# Mutational analysis of a minibinder against SycN

The target is the type III secretion chaperone SycN.

Target sequence: MTDEIQTFGENIGIPGLAFNKHGVIHLSIENVGELFFETNENHLLIYLLKDYAHDTDSLLWKALNLSHTTTFDFNRLFNPILTENNFLGFLFRFNKNDLQLPDIYKALDQLKELHDLCKIP

Starting binder sequence: QIRARDDYRPRARAFRGVPSAEELEALKKSGNPALIKFARIYEEFAKENGPPAGPSASELSRRFSAADDAPFQ

A model of the two together, with the target as the first chain:
Amino acid sequence: MTDEIQTFGENIGIPGLAFNKHGVIHLSIENVGELFFETNENHLLIYLLKDYAHDTDSLLWKALNLSHTTTFDFNRLFNPILTENNFLGFLFRFNKNDLQLPDIYKALDQLKELHDLCKIP
Amino acid sequence: QIRARDDYRPRARAFRGVPSAEELEALKKSGNPALIKFARIYEEFAKENGPPAGPSASELSRRFSAADDAPFQ
């Protein structure tokens, strides 16, 4: 898992990308949002948060609907997130032992797609 | 542009995962408008549609104690 994270960092221009002492990586990506990697004993969480400023009630309803239905073909369950400072987003969970670099890129593409779908009325 | 941020935590008390009834009540008592809103909308959604699938909120938030690790006091 650490090698995959380090390679990902190199590919995005951040050599030496590593979890901090709290098991967190936070990347602020212009025009995309706030990307997080968070690790515990057995899992890696990947989540993307955005500040929508307004309309979080309707966006949260849509986010719950997206996470509830099985018709959205992502091959993986995900959850919505709402933070105390009103950032909204989505979260994927992985087993650390099964994670490979393509999984990271796929998760990023799917997280961006979920945000796009969340904005469709 | 991509900037790595050091020592940043997600703003704690971020609600993520499927809440228990006790967790929903805690959100309503949190004093935070965003978390209260989440609990209210979640309950309305779950009443109409059933709870979403996915990991429980407690499973996802095990590493972050609200009292000890929150970025806000």
């Amino acid at each position: 898992m650490t090698d995959e994270i380090q390679t990902f960092g190199e590919n995005i221009g951040i050599p030496g990308l590593a979890f901090n002492k709290h098991g967190v990586i936070h990347l602020s990506i212009e025009n995309v949002g706030e990307l997080f990697f968070e690790t515990n004993e057995n899992h890696l969480l990947i989540y993307l948060l955005k500040d929508y400023a307004h309309d979080t009630d309707s966006l949260l309803w849509k986010a719950l609907n997206l996470s509830h239905t099985t018709t959205f073909d992502f091959n993986r369950l995900f959850n919505p997130i709402l933070t105390e400072n009103n950032f909204l987003g989505f979260l994927f969970r992985f087993n650390k032992n099964d994670l490979q670099l393509p999984d990271i890129y796929k998760a990023l593409d799917q997280l961006k797609e979920l945000h796009d779908l969340c904005k469709i009325p | 542009q991509i900037r790595a941020r050091d020592d940043y935590r997600p703003r704690a008390r971020a609600f993520r995962g499927v809440p228990s009834a006790e967790e929903l009540e805690a959100l309503k008592k949190s004093g935070n408008p965003a978390l209260i809103k989440f609990a209210r909308i979640y309950e309305e959604f779950a009443k109409e549609n059933g709870p979403p699938a996915g990991p429980s909120a407690s499973e996802l938030s095990r590493r972050f104690s609200a009292a000890d690790d929150a970025p806000f006091q």

All structures and effects on binding are computed predictions, not measurements.

## Step 1: L35S+F38V+P51D

Variant L35S+F38V+P51D is predicted to be strongly affinity-lowering. In the starting binder, helix residue L35 rests on target E84 and F38 on target L60 and L82, while loop residue P51 grazes target H68. The variant cannot be placed reliably, possibly because the smaller helix side chains bury less surface. The starting design remains the template, the best design so far.

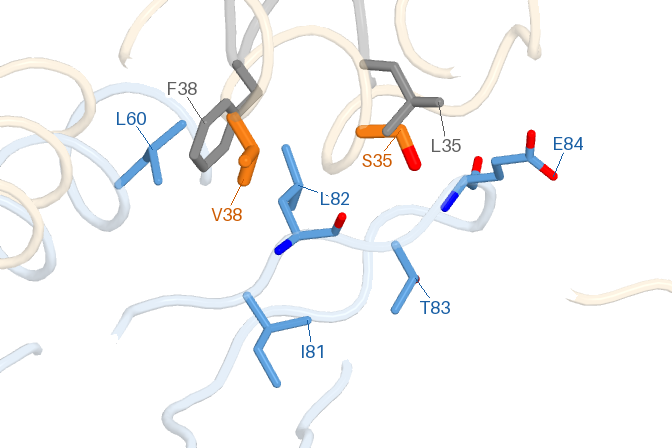
F38V and L35S overlaid on the earlier pose near target L60, L82 and E84, with old side chains gray, new ones orange and target residues blue. Here and below, any dashes link polar atoms that lie close in one sampled model; the text follows the consensus of the predictions, so the two can differ.

## Step 2: D7P+R9K+F38Y

The D7P+R9K+F38Y substitution is roughly neutral for predicted affinity. Binder Y38 keeps the contacts with target L60 and L82, suggesting that either ring fits. In the binder loop, P7 gains target V24 and K9 finds no stable partner. The template is unchanged.

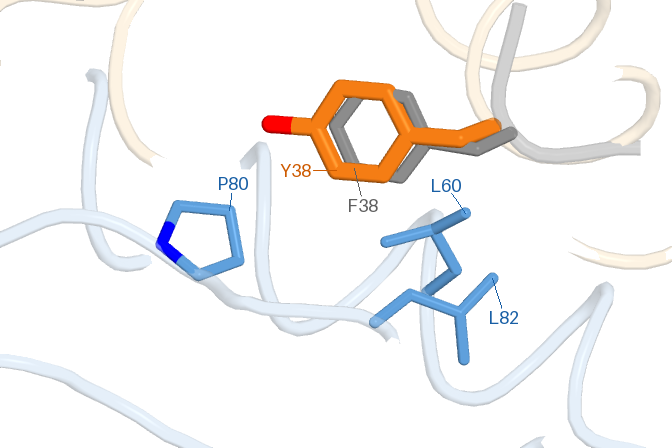
F38Y with target L60, P80 and L82.

## Step 3: R9E+P55F

With R9E+P55F, the target is expected to be held more tightly. Binder loop residue P55 packs only against target R93; F55 adds target L77 and a backbone hydrogen bond to target N79. Binder E9 makes no lasting contact, so the ring is the likelier contributor, though it is not tested alone. This variant becomes the template.

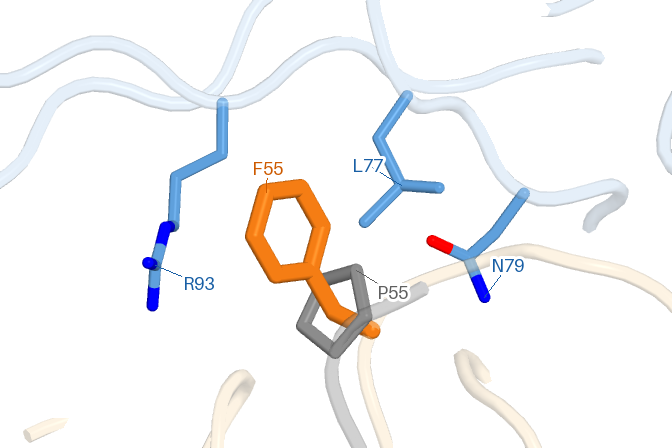
P55F with target L77, N79 and R93.

## Step 4: I2L+F15E+F55K

The I2L+F15E+F55K change severely hurts predicted binding. Binder strand residue L2 retains target I12, I14, L27 and I29, but the pose moves. Binder loop residue 15 trades its backbone hydrogen bond with target L82 for contacts with target N40 and L45, and K55 loses the ring's packing. The loop mutations seem the likelier causes.

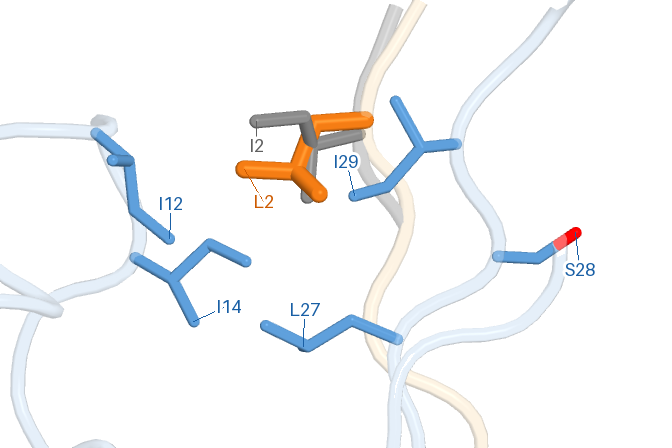
I2L with target I12, I14, L27 and I29.

## Step 5: E44P+F45Y+F72L

Variant E44P+F45Y+F72L is modelled as sharply affinity-lowering. In the template, helix residues E44 and F45 share target W61, F45 also covers target L64, N65 and H68, and loop residue F72 meets target N40. No dependable complex emerges for the variant, plausibly because proline disrupts the helix.

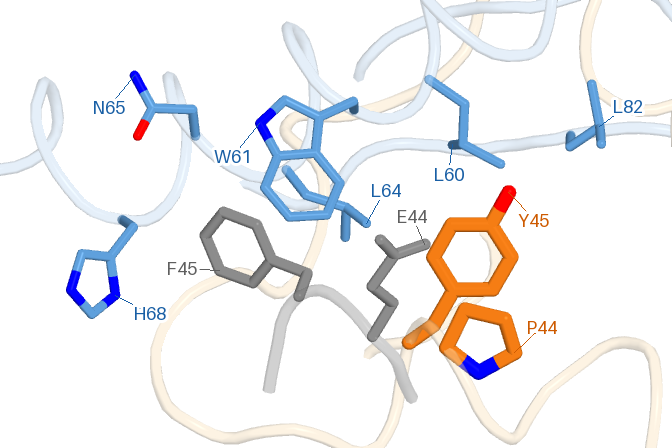
F45Y and E44P overlaid on the earlier pose near target W61, L64, N65 and H68.

## Step 6: R3S+E44W+F72H

The R3S+E44W+F72H substitution reduces predicted affinity. Binder S3 preserves the strand's backbone pairing with target S28, and W44 stays on target W61 without gaining partners. Binder H72 leaves target N40, and hydrogen bonds from binder R5 to target S28 and binder K37 to target T56 disappear. These losses may add up.

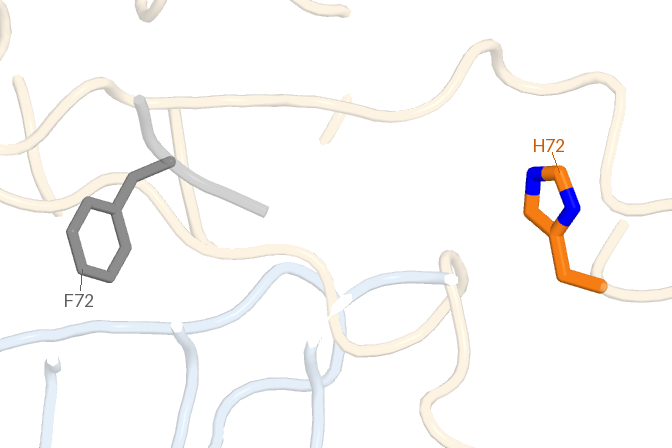
F72H, with the old binder overlaid on the new pose and no target residue near enough to draw.

## Step 7: F15L+F38D+R62K

Should F15L+F38D+R62K be adopted, the target is expected to be held more weakly. Binder D38 still meets target L60 and L82, but puts a carboxylate beside these leucines and near the like-charged target D57. This probably outweighs what the binder loops add: L15 packing against target L82 and K62 brushing target N40.

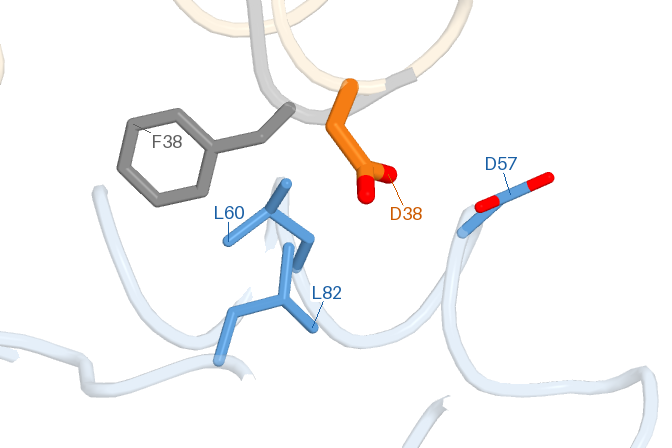
F38D with target D57, L60 and L82.

## Step 8: A14G+L35M+I41V

The A14G+L35M+I41V change helps predicted binding. On the binder helix, M35 reaches target L82 and T83 as well as E84, perhaps through its longer, flexible side chain, while V41 keeps target D57, L60 and W61. Binder loop residue G14 largely gives up target T83. Their effects are not separated, and all three enter the template.

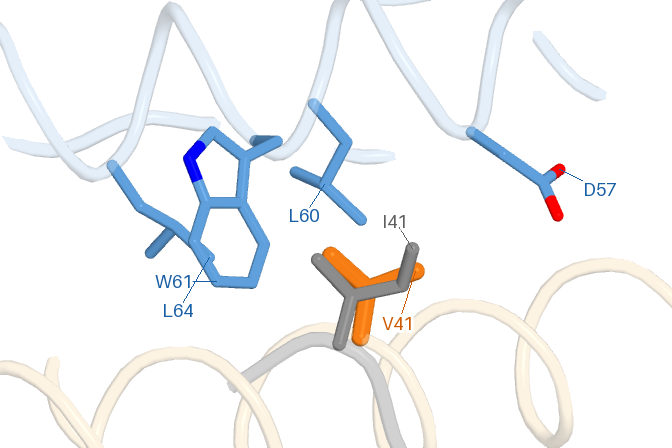
I41V with target D57, L60, W61 and L64.

## Step 9: E48R+F55T

Variant E48R+F55T is computed to be affinity-lowering. Binder helix residue 48 stays against target W61. Binder T55 keeps the backbone bond to target N79 but no longer covers target L77 and R93, suggesting that this bond cannot replace side-chain packing.

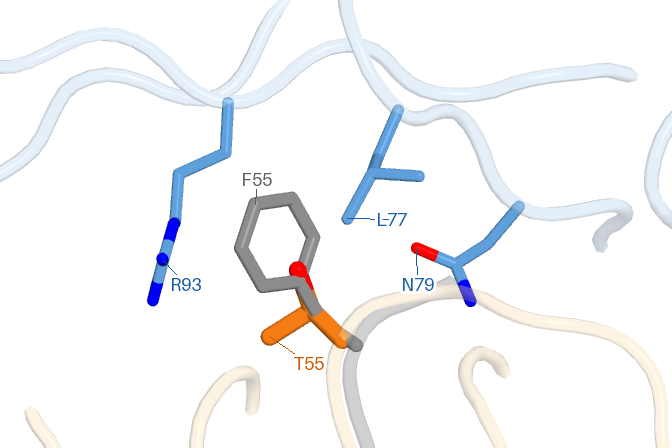
F55T with target L77, N79 and R93.

## Step 10: R5L+A53K+F55P

The R5L+A53K+F55P substitution lowers modelled affinity. Among these binder loop residues, L5 keeps its backbone pairing with target H26 but loses arginine's hydrogen bond to target S28, K53 remains marginal, and P55 gives up target L77. Either loss could contribute.

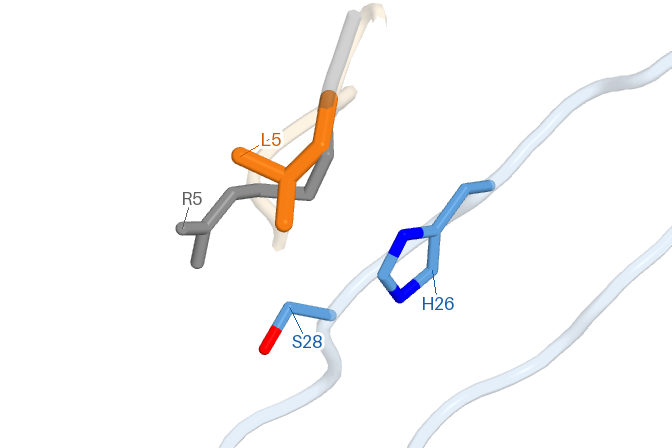
R5L with target H26 and S28.

## Step 11: Q1R+A12S+G17D

With Q1R+A12S+G17D, the target is expected to be held far more weakly. Binder R1 stays paired with target E30, S12 loses alanine's packing against target F36, and D17 only skims target N79. The pose shifts, but these modest changes in loop contacts do not explain so large a decline.

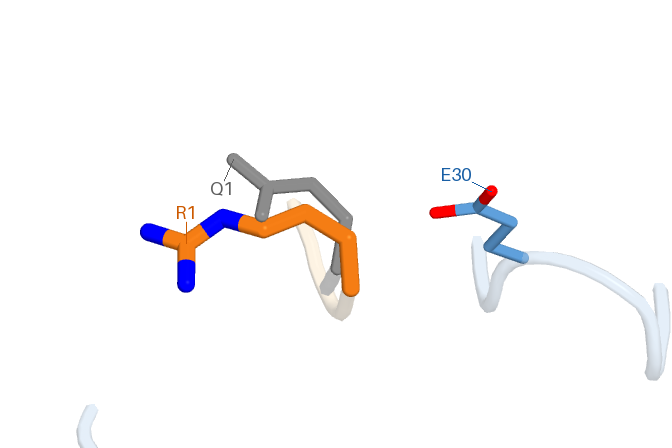
Q1R with target E30.

## Step 12: M35F+F45A+E48T

The M35F+F45A+E48T change greatly hurts computed binding. On the binder helix, F35 keeps only target E84, A45 scarcely reaches the target W61, L64, N65 and H68 patch, and T48 loses target W61. Reduced packing along the helix is the probable cause.

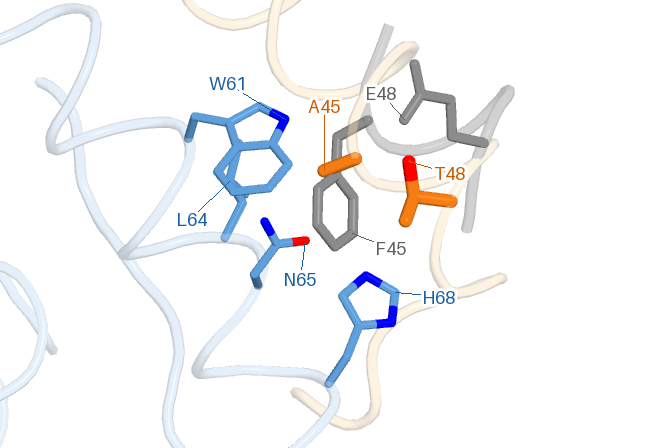
F45A and E48T with target W61, L64, N65 and H68.

## Step 13: E44K+F55L

Variant E44K+F55L is predicted to be affinity-lowering. Binder K44 engages target W61 more fully, while binder E48 leaves it. Binder L55 retains target N79 and R93 but misses L77, so a hydrophobic side chain may not suffice without the ring's reach.

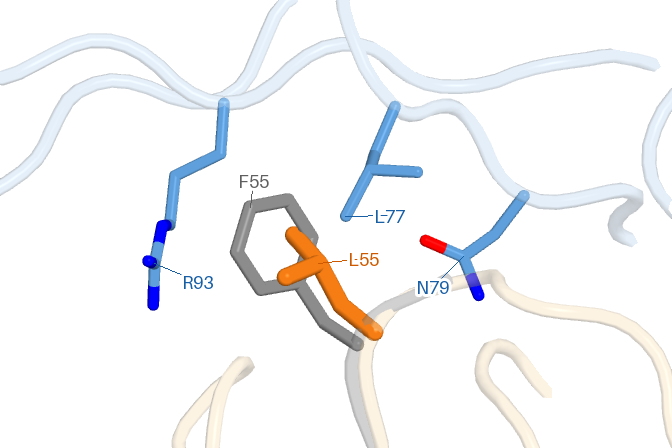
F55L with target L77, N79 and R93.

## Step 14: P10A+R16Y+F45R

The P10A+R16Y+F45R substitution reduces computed affinity. In the binder loop, A10 loses target H22 and V24, and Y16 exchanges a salt bridge to target E38 and a hydrogen bond to target Y47 for packing against target L91. Binder R45 hydrogen-bonds to target L64 and N65 but loses H68. No single cause is isolated.

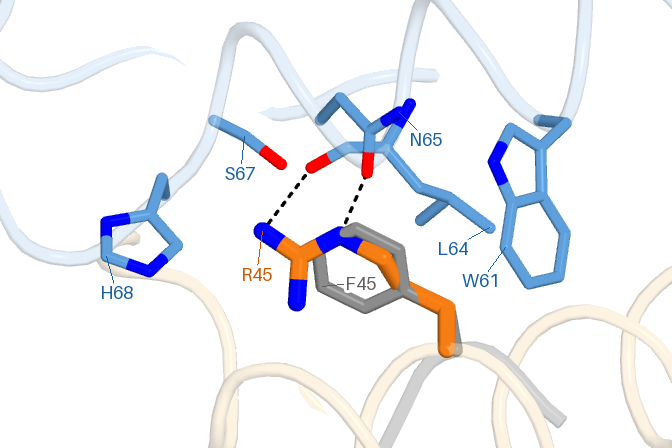
F45R with target W61, L64, N65 and H68.

## Step 15: R5N+R16Y+F64L

Should R5N+R16Y+F64L be adopted, a weaker hold on the target is predicted. Binder N5 maintains hydrogen bonds to target H26 and S28, and Y16 lies against target Y47, I81 and L91. The cost may come from the lost salt bridge to target E38, or from binder loop residue 64 releasing target T39 and N40.

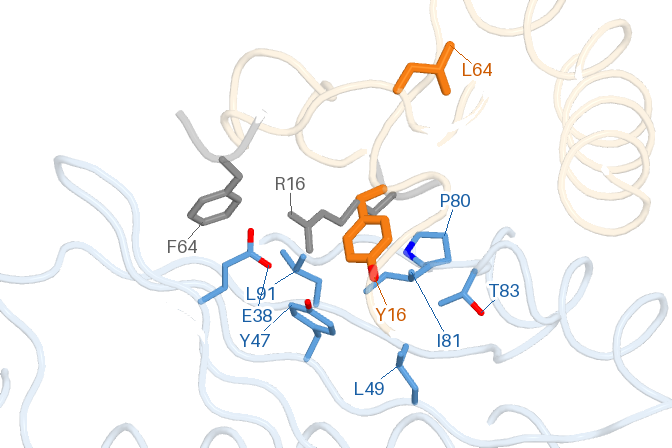
R16Y and F64L with target E38, Y47, I81 and L91.

## Step 16: Y8W+R11I+R16Y

The Y8W+R11I+R16Y change helps modelled binding. Binder loop residue Y8 has no stable partner, whereas W8 covers target H22, V24, H26 and F36. Binder I11 packs against target E34, F36 and F87, and Y16 against target Y47, I81, T83 and L91.

Both arginines' salt bridges to target E38 are lost, and broad hydrophobic packing appears to more than compensate. Since R16Y also occurs in two poorer variants, any benefit from it probably depends on the accompanying mutations. All three join the template.

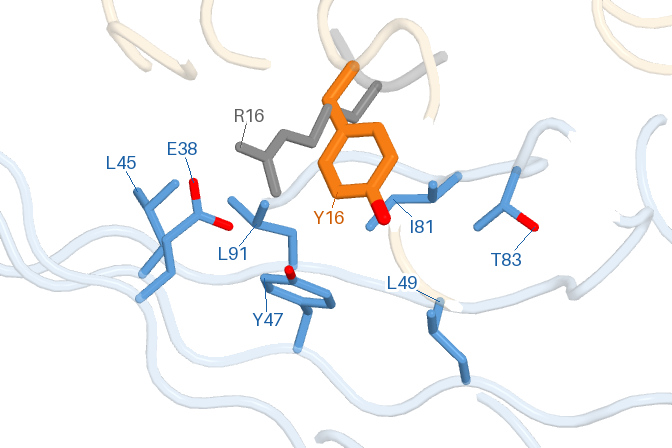
R16Y with target E38, Y47, I81, T83 and L91.

## Step 17: A34E+F45Y+F55Y

Variant A34E+F45Y+F55Y is predicted to be roughly affinity-preserving. Binder helix residue E34 adds target N86, Y45 trades target H68 for a hydrogen bond to target N65, and Y55 keeps phenylalanine's contacts. Tyrosine appears tolerated at both positions, which supports proline as the problem in step 5. The template stays as it is.

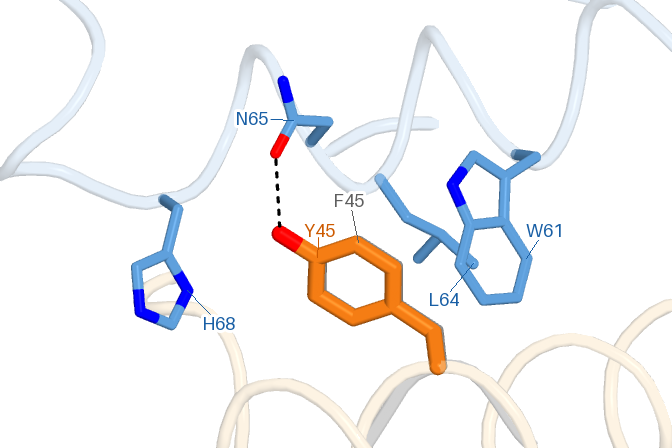
F45Y with target W61, L64, N65 and H68.

## Step 18: R13Y+A34F+G54N

The R13Y+A34F+G54N substitution greatly reduces predicted affinity. Binder loop residue 13 loses its salt bridge and backbone bond to target E84, F34 moves from target L82 and E84 to N86, and N54 stays peripheral. The pose shifts, perhaps because an anchor is lost and the ring is too bulky for alanine's site.

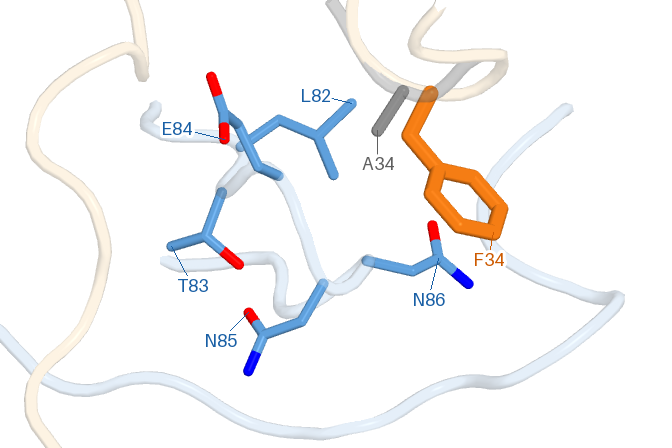
A34F with target L82, E84 and N86.

## Step 19: I2D+A12P+F55Y

With I2D+A12P+F55Y, the target is expected to be held more weakly. Binder D2 abandons target I12, L27 and I29, a hydrophobic patch ill-suited to a charge. This is a likely cause, as binder Y55 keeps its contacts, although P12 also swaps target Y47 for L49 and binder W8 leaves target H22 and V24.

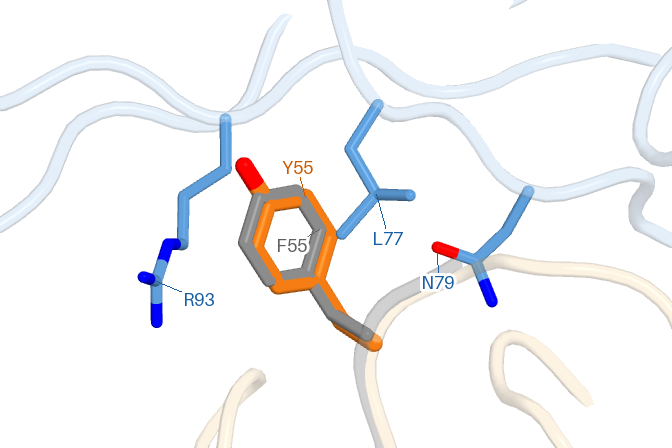
F55Y with target L77, N79 and R93.

## Final design

The best design is the step 16 template, Y8W+R9E+R11I+A14G+R16Y+L35M+I41V+P55F. Its interface is confidently modelled, and its predicted binding is far better than that of the starting binder.

Final sequence: QIRARDDWEPIARGFYGVPSAEELEALKKSGNPAMIKFARVYEEFAKENGPPAGFSASELSRRFSAADDAPFQ

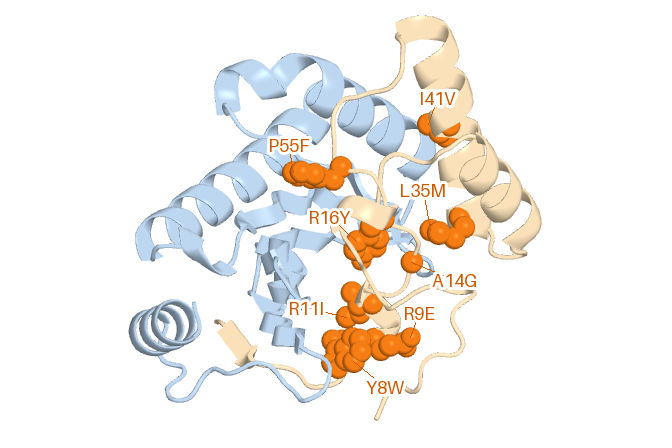
The final complex, with the target pale blue, the binder pale orange and side chains that differ from the start as orange spheres.

## What SycN wants from a binder

The predictions favor broad hydrophobic packing held in register by backbone hydrogen bonds, although each position's role is inferred from combined mutations. Binder residues 1, 3 and 5 pair with target E30, S28 and H26, and position 2 suits an aliphatic side chain. In the following binder loop, W8, I11 and Y16 are favored together against the target's strands, with R13 anchoring target E84.

On the binder helix, the predictions favor methionine at 35, an aromatic ring at 38 against target L60 and L82, a compact aliphatic residue at 41, and another ring at 45 against target W61 and L64. Binder position 55 suits phenylalanine or tyrosine, which span target L77 and R93.

They disfavor binder variants with aspartate at 2 or 38, proline within the contact helix, a bulky ring at 34, or a non-aromatic residue at 38, 45 or 55.